Biochemist: The target is a UspA domain-containing protein from Rufibacter.

Target sequence: MTPVLIPSNFQEDTLHCLRELTQTFPGLQLKVVLFHAFGLSSSITELLMLSRRSEEERLVSPDFWKNCRKLQQELPEIASVEQAYFYGTTQVAFKNFLHAHQIAFLIDPGNYRHQTIGRLSQDPKPFLDRCGLPLITVTPWVPQASHGVELEA

Starting minibinder: MPDYTIIIRPKDGEWEVIVLDKNGKIISKANIHSDDRKGLFAFLREYIKQLEESGKEVEIKEEEQ

Co-folded model of the target and the binder:
Amino acid sequence: MTPVLIPSNFQEDTLHCLRELTQTFPGLQLKVVLFHAFGLSSSITELLMLSRRSEEERLVSPDFWKNCRKLQQELPEIASVEQAYFYGTTQVAFKNFLHAHQIAFLIDPGNYRHQTIGRLSQDPKPFLDRCGLPLITVTPWVPQASHGVELEA
Amino acid sequence: MPDYTIIIRPKDGEWEVIVLDKNGKIISKANIHSDDRKGLFAFLREYIKQLEESGKEVEIKEEEQ
């Protein structure tokens, strides 16, 4: 099992990234942690309210998790898909977060564009570039598409 | 013939990793950024280990520039 961290807005593009990753490294067995980053509020009350489990669960549609489970049935290389939220502003905090989740490798999902899912959402890109773990950018080769005979079907 | 051939090569300050099938056709490409070769080696070692444990024969090659 390979624990990997993938930045996510918990939308359809994350599901495409998971499929592309299994095509890029056939046979690689994955424990996927989808994460979203939040800054810190100067309001202790606001930070505590955001970090409550019930609020964290509200940030993600149940349909997204239904589609993740469906994808896991299609792609047995994906052993688990879990969420984690990073609450922090420093590289040291991010490295501690990676260690706490036992992350071995980071995934850059090609066309990831940060989207706010909650008030303090922040772009994780600066953290991903400098964390000391390998950052894998996935660019799968799809020969079927390049031979392009069946553009409609 | 190996089931997979993994080619690594330097590219623009990163490492390009190319996976070939047993016919020599490109399956995929990925870029790996790591501060040094330790990160690349750690990923490749784990991936090759998993492929070999599943009964696959794997060859690895480093291309020069």
């Amino acid at each position: 099992m390979t624990p990997v961290l993938i930045p996510s807005n918990f939308q359809e593009d994350t599901l495409h990234c998971l499929r592309e990753l299994t095509q890029t490294f056939p046979g690689l067995q994955l424990k996927v942690v989808l994460f979203h980053a939040f800054g810190l509020s100067s309001s202790i009350t606001e930070l505590l309210m955001l970090s409550r489990r019930s609020e964290e669960e509200r940030l993600v549609s149940p349909d997204f998790w239904k589609n993740c489970r469906k994808l896991q049935q299609e792609l047995p290389e994906i052993a688990s898909v879990e969420q984690a939220y990073f609450y922090g502003t420093t590289q040291v905090a991010f490295k501690n977060f990676l260690h706490a989740h036992q992350i071995a490798f980071l995934i850059d999902p090609g066309n990831y564009r940060h989207q706010t899912i909650g008030r303090l959402s922040q772009d994780p890109k600066p953290f991903l570039d400098r964390c000391g773990l390998p950052l894998i950018t996935v660019t799968p080769w799809v020969p079927q598409a390049s031979h392009g005979v069946e553009l409609e079907a | 013939m190996p089931d997979y051939t993994i080619i690594i090569r330097p590219k623009d300050g990163e490492w390009e990793v190319i996976v070939l099938d047993k016919n020599g056709k490109i399956i995929s490409k990925a870029n790996i950024h790591s501060d040094d070769r330790k990160g690349l080696f750690a990923f490749l070692r784990e991936y090759i280990k998993q492929l070999e444990e599943s009964g696959k024969e794997v060859e690895i090659k480093e291309e020069e520039q």

Structural biologist: All the structures and binding changes here come from a computational model, and none is measured.

Biochemist: What does Y47L do to the binder?

Structural biologist: Predicted binding is greatly reduced. Y47, on the binder's helix, lies against the target's F25, P26 and L28 and hydrogen-bonds to the P26 backbone. With leucine, the binder cannot be placed reliably. Losing both the broad ring and its hydroxyl probably removes an anchor.

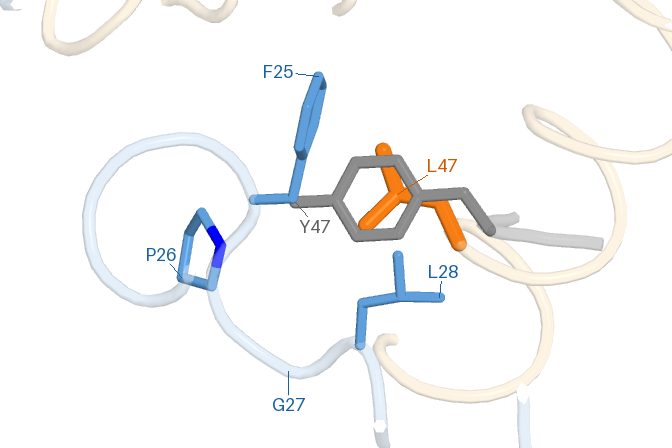
Y47L near target F25, P26, G27 and L28, with the old side chain gray, the new one orange and the target's residues blue. Only one of the repeated predictions is pictured each time, with dashes for its possible hydrogen bonds; the text follows the consensus of the predictions, so the two can differ.

Biochemist: And L20K, on the second strand?

Structural biologist: Predicted binding is essentially unchanged. Neither side chain makes lasting contact with the target, which may be why the added charge matters little. L20 stays.

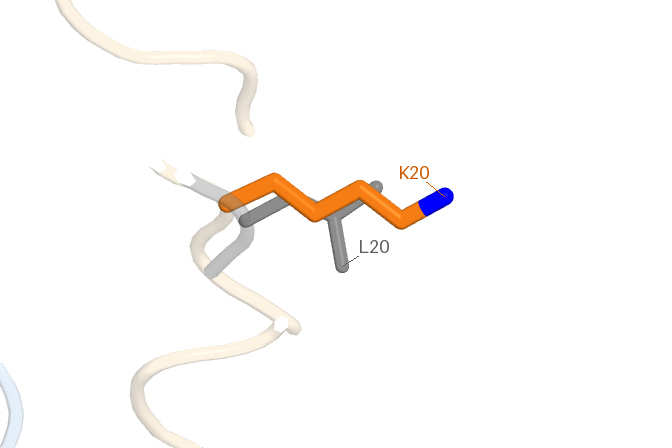
L20K, with no target residue close enough to draw.

Biochemist: How about I26A, in a binder loop?

Structural biologist: It comes out about level in the prediction. Isoleucine has no consistent partner here, and alanine only grazes the target's W141 and L151. There seems to be little to lose by trimming it, and the starting design stands.

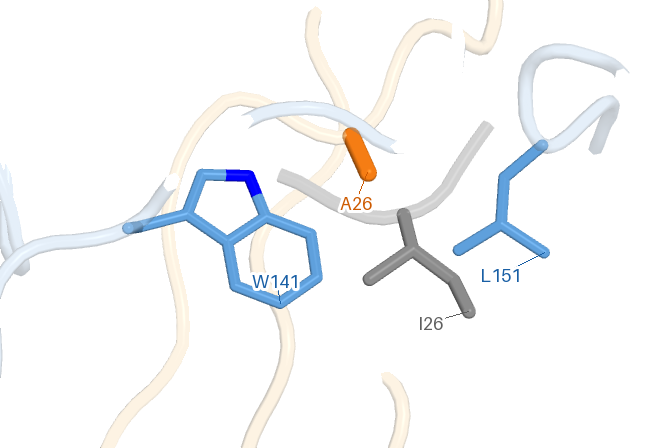
I26A near target W141 and L151.

Biochemist: What happens with I26L+Y47F?

Structural biologist: The calculation disfavors the pair. Leucine gains contact with target W141, and phenylalanine still covers target F25, P26 and L28. But the hydrogen bond to P26 disappears with the hydroxyl, and the binder's L51 loses touch with target G27. The hydroxyl may help seat the helix, though neither substitution is tested alone.

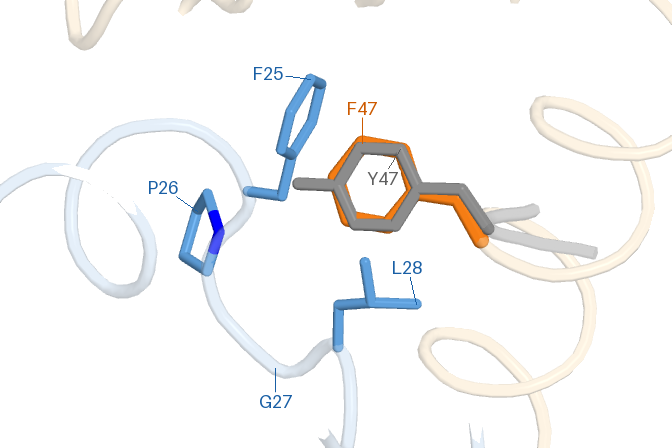
Y47F near target F25, P26, G27 and L28.

Biochemist: What about H33K, on the third strand?

Structural biologist: This candidate is predicted to bind more tightly and becomes the best design so far. Both residues make a backbone-to-backbone hydrogen bond with target L135, so that contact doesn't explain the gain. Lysine's long, positively charged side chain may suit the nearby acidic D129 of the target.

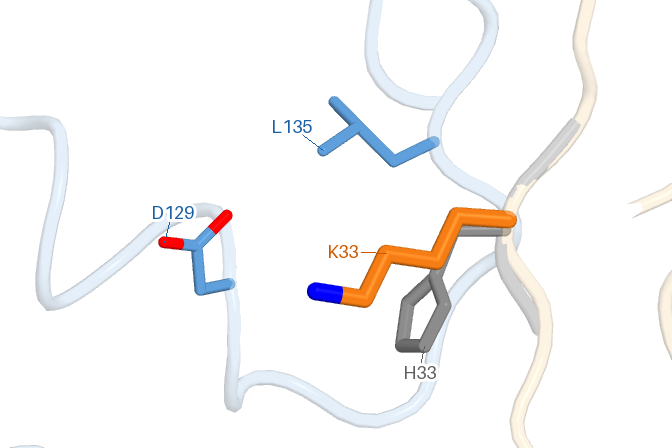
H33K near target D129 and L135.

Biochemist: With K33 in place, how does S28T+K29R fare?

Structural biologist: It falls far behind in the prediction, with no dependable binding arrangement. The binder's S28 sits against target T24 and hydrogen-bonds to its backbone, while K29 rests on target W141. Threonine's extra methyl or arginine's larger head might disturb that fit, but I can't separate the two.

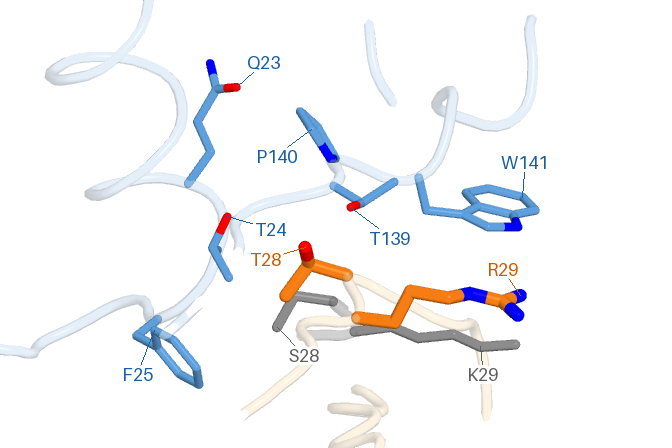
S28T+K29R near target Q23, T24, F25, T139, P140 and W141.

Biochemist: And L51Y, on the helix?

Structural biologist: It is strongly disfavored by the calculation. Leucine lies against target G27, and with tyrosine the model cannot settle on a complex. Glycine lets a neighbor come right up to the backbone, so a large, rigid ring may not fit there.

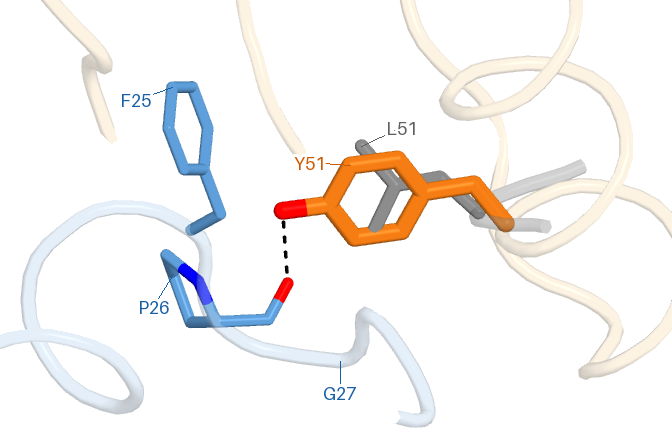
L51Y near target F25, P26 and G27.

Biochemist: What does I26E+L51M do?

Structural biologist: Predicted binding is reduced. In the best design so far, I26 touches target W141, and glutamate gives that up. Methionine replaces leucine's contact with target G27 by a glancing one with P26. Either loss of nonpolar contact could be responsible.

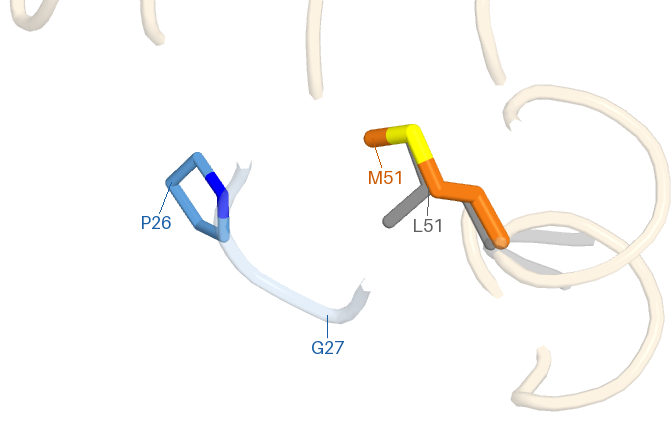
L51M near target P26 and G27.

Biochemist: How does A30L+N31Q turn out?

Structural biologist: It is far inferior by the score, and its placement on the target is uncertain. On the binder's third strand, A30 nestles against target F25 and N31 pairs backbone to backbone with target T137. Both substitutions add bulk, and I suspect that leucine crowds F25, although the pair doesn't isolate it.

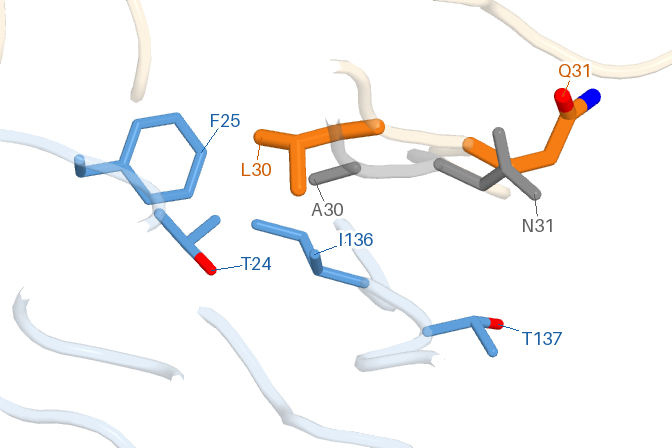
A30L+N31Q near target T24, F25, I136 and T137.

Biochemist: And A30Q+Q50Y?

Structural biologist: That candidate is predicted to bind much more weakly, again without a credible docked structure. It enlarges the alanine facing target F25 and also replaces the helix's Q50, which hydrogen-bonds to target T2 and the backbone of target Q29. Crowding, lost hydrogen bonds or both could explain it.

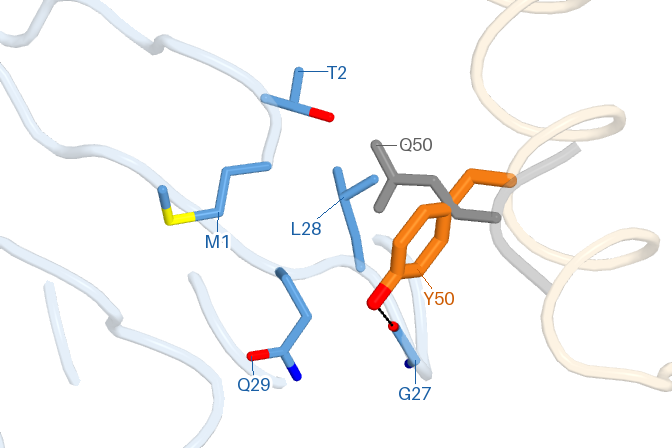
Q50Y near target M1, T2, G27, L28 and Q29.

Biochemist: What about N31A+Q50I?

Structural biologist: It comes out far behind in the prediction. Alanine keeps the backbone bond to target T137. Isoleucine touches target L28, but has no polar group to bond with target T2 or Q29. Those missing bonds are the likelier cause, though the substitutions come together.

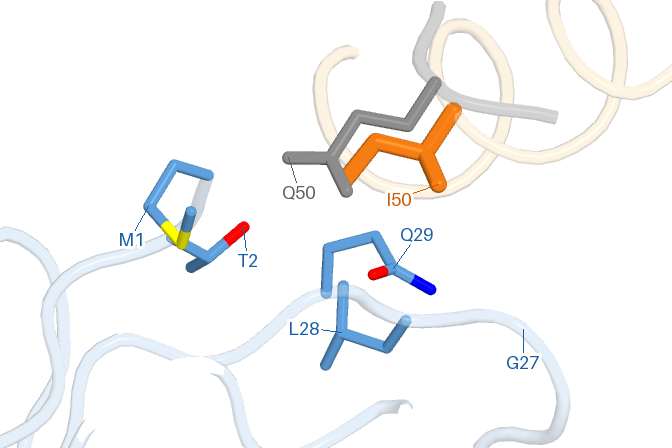
Q50I near target M1, T2, G27, L28 and Q29.

Biochemist: And Q50K alone?

Structural biologist: Predicted binding is sharply reduced, and the model finds no convincing placement. This isolates position 50. Glutamine's neutral amide can both donate and accept hydrogen bonds, whereas lysine is charged and only donates. Target T2 and Q29 seem to call for the amide, which fits the tyrosine and isoleucine candidates too.

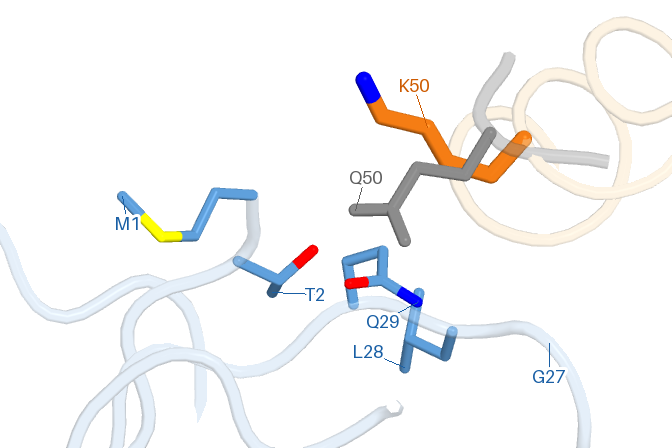
Q50K near target M1, T2, G27, L28 and Q29.

Biochemist: What does N31M do?

Structural biologist: The calculation shows no real preference, so N31 stays. Methionine preserves the bond to target T137, which needs only the backbone. That tolerance points further toward positions 30 and 50 in the earlier pairs that changed N31.

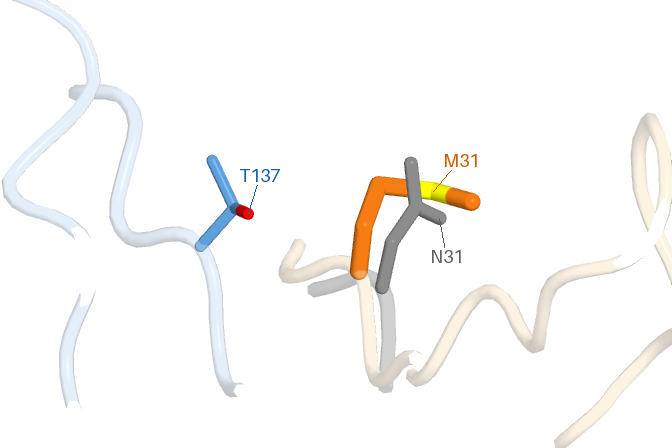
N31M near target T137.

Biochemist: How about N31I+D35T?

Structural biologist: It is inferior by the score, and the binder shifts along the target's strand. Residue 31 pairs with target T139 instead of T137 and touches W141, while the binder's K33 moves from L135 to T137 and its K29 pairs with W141. Loop residue 35 trades a faint contact with target G132 for a firmer one with L135. The binder's A30 leaves target F25, and its I32 moves there from I136. The new register appears to fit less well, but I can't assign the slip to either substitution.

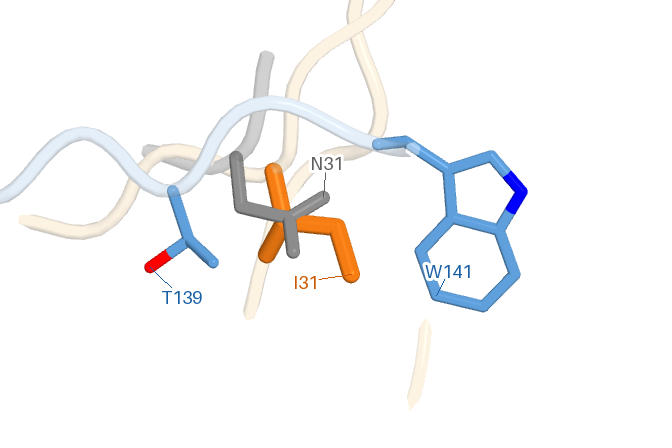
N31I near target T139 and W141, with the old binder laid onto the new pose.

Biochemist: And K33A?

Structural biologist: It is predicted to bind more weakly. The backbone bond to target L135 survives, as it does with histidine and lysine, so the side chain seems to make the difference. Alanine has neither the reach nor the charge to engage target D129.

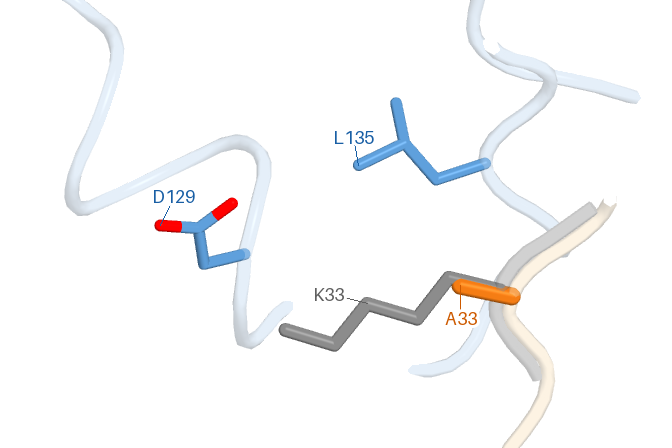
K33A near target D129 and L135.

Biochemist: What happens with G39Q+S54Q, both on the helix?

Structural biologist: The pair is favored by the calculation and joins K33 in the best design so far. Glycine only skims target P134, whereas Q39 rests against it, as the binder's I32 now does too. Serine has no regular partner, but the longer Q54 hydrogen-bonds to the backbone of target G27. The helix gains a contact toward each end, and either or both may account for the improvement.

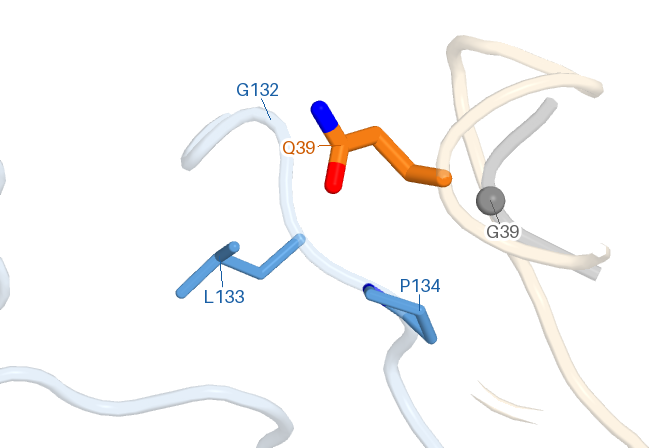
G39Q near target G132, L133 and P134.

Biochemist: On that design, what does I26V do?

Structural biologist: It leaves predicted binding about where it is. Valine touches target W141, which isoleucine doesn't do consistently in this design. As with alanine, a contact from this loop seems to add little, and I26 stays.

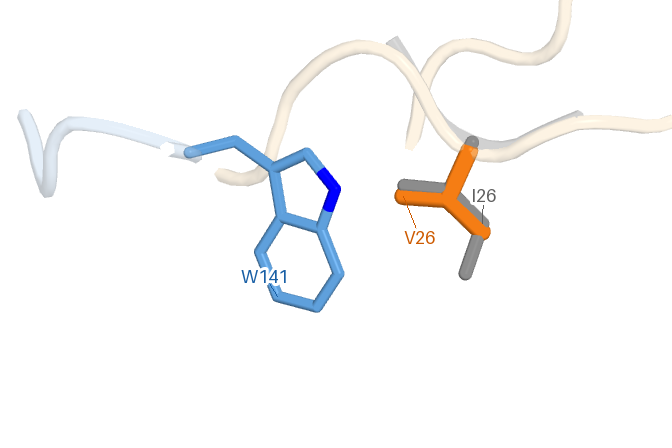
I26V near target W141.

Biochemist: And K25N, in the same loop?

Structural biologist: The two designs are roughly even by the score. Neither lysine nor asparagine engages the target steadily, so removing the charge probably costs nothing at the interface. K25 stays.

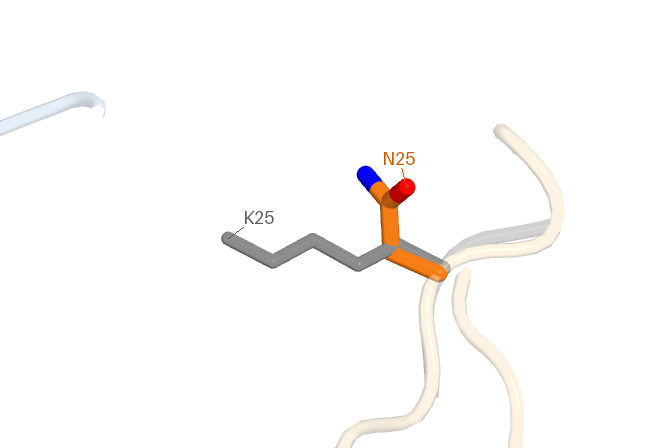
K25N, with no target residue close enough to draw.

Biochemist: What about K29F+Q54F?

Structural biologist: That candidate comes out behind in the prediction. Binder residue 29 only brushes target T24 and T139, whether lysine or phenylalanine. At 54, the ring leans on target Q29 but cannot make glutamine's hydrogen bond to G27. That loss is a plausible cause, though K29F may contribute.

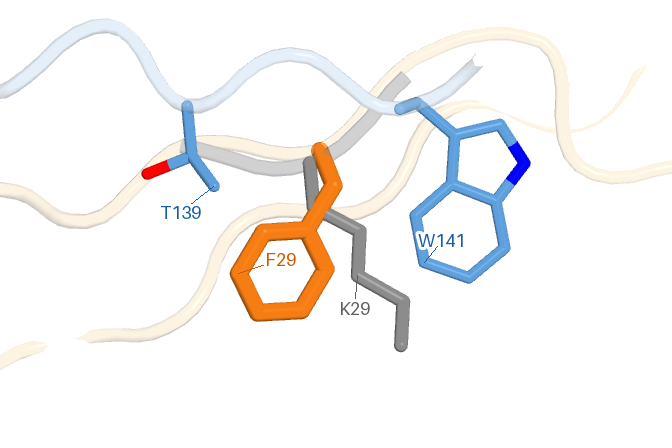
K29F near target T139 and W141.

Biochemist: Which design is best overall?

Structural biologist: The one carrying H33K+G39Q+S54Q. It is predicted to bind far more tightly than the start, with a confidently modelled interface in which K33 forms a salt bridge to target D129.

Final sequence: MPDYTIIIRPKDGEWEVIVLDKNGKIISKANIKSDDRKQLFAFLREYIKQLEEQGKEVEIKEEEQ

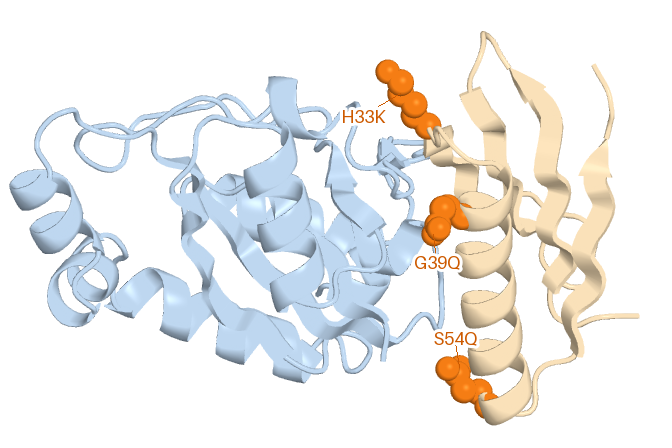
The whole final complex, with the target pale blue, the binder pale orange and the side chains that differ from the start as orange spheres.

Biochemist: So what does this target want from a binder?

Structural biologist: The predictions favor a strand and a helix working together. On the strand, binder positions 31 and 33 pair through their backbones with target T137 and L135. Position 31 tolerates methionine, while 33 does best with lysine near target D129. Small S28 and A30 fit against target T24 and F25, and nonpolar I32 covers target P134 and I136.

On the helix, aromatic F43 meets the target's hydrophobic F25, L28, F105 and I136, while Y47 supplies both a ring and a hydrogen bond at target P26. Leucine at 51 suits target G27. Glutamine is favored at 50 for its bonds to target T2 and Q29, and jointly at 39 and 54 to reach target P134 and G27.

The predictions argue against shrinking Y47, replacing Q50, putting a ring at 51 or trimming K33. Less certainly, they discourage bulk at 28 to 30 and changes that shift the strand's register. The single substitutions at binder positions 20, 25 and 26 make little predicted difference.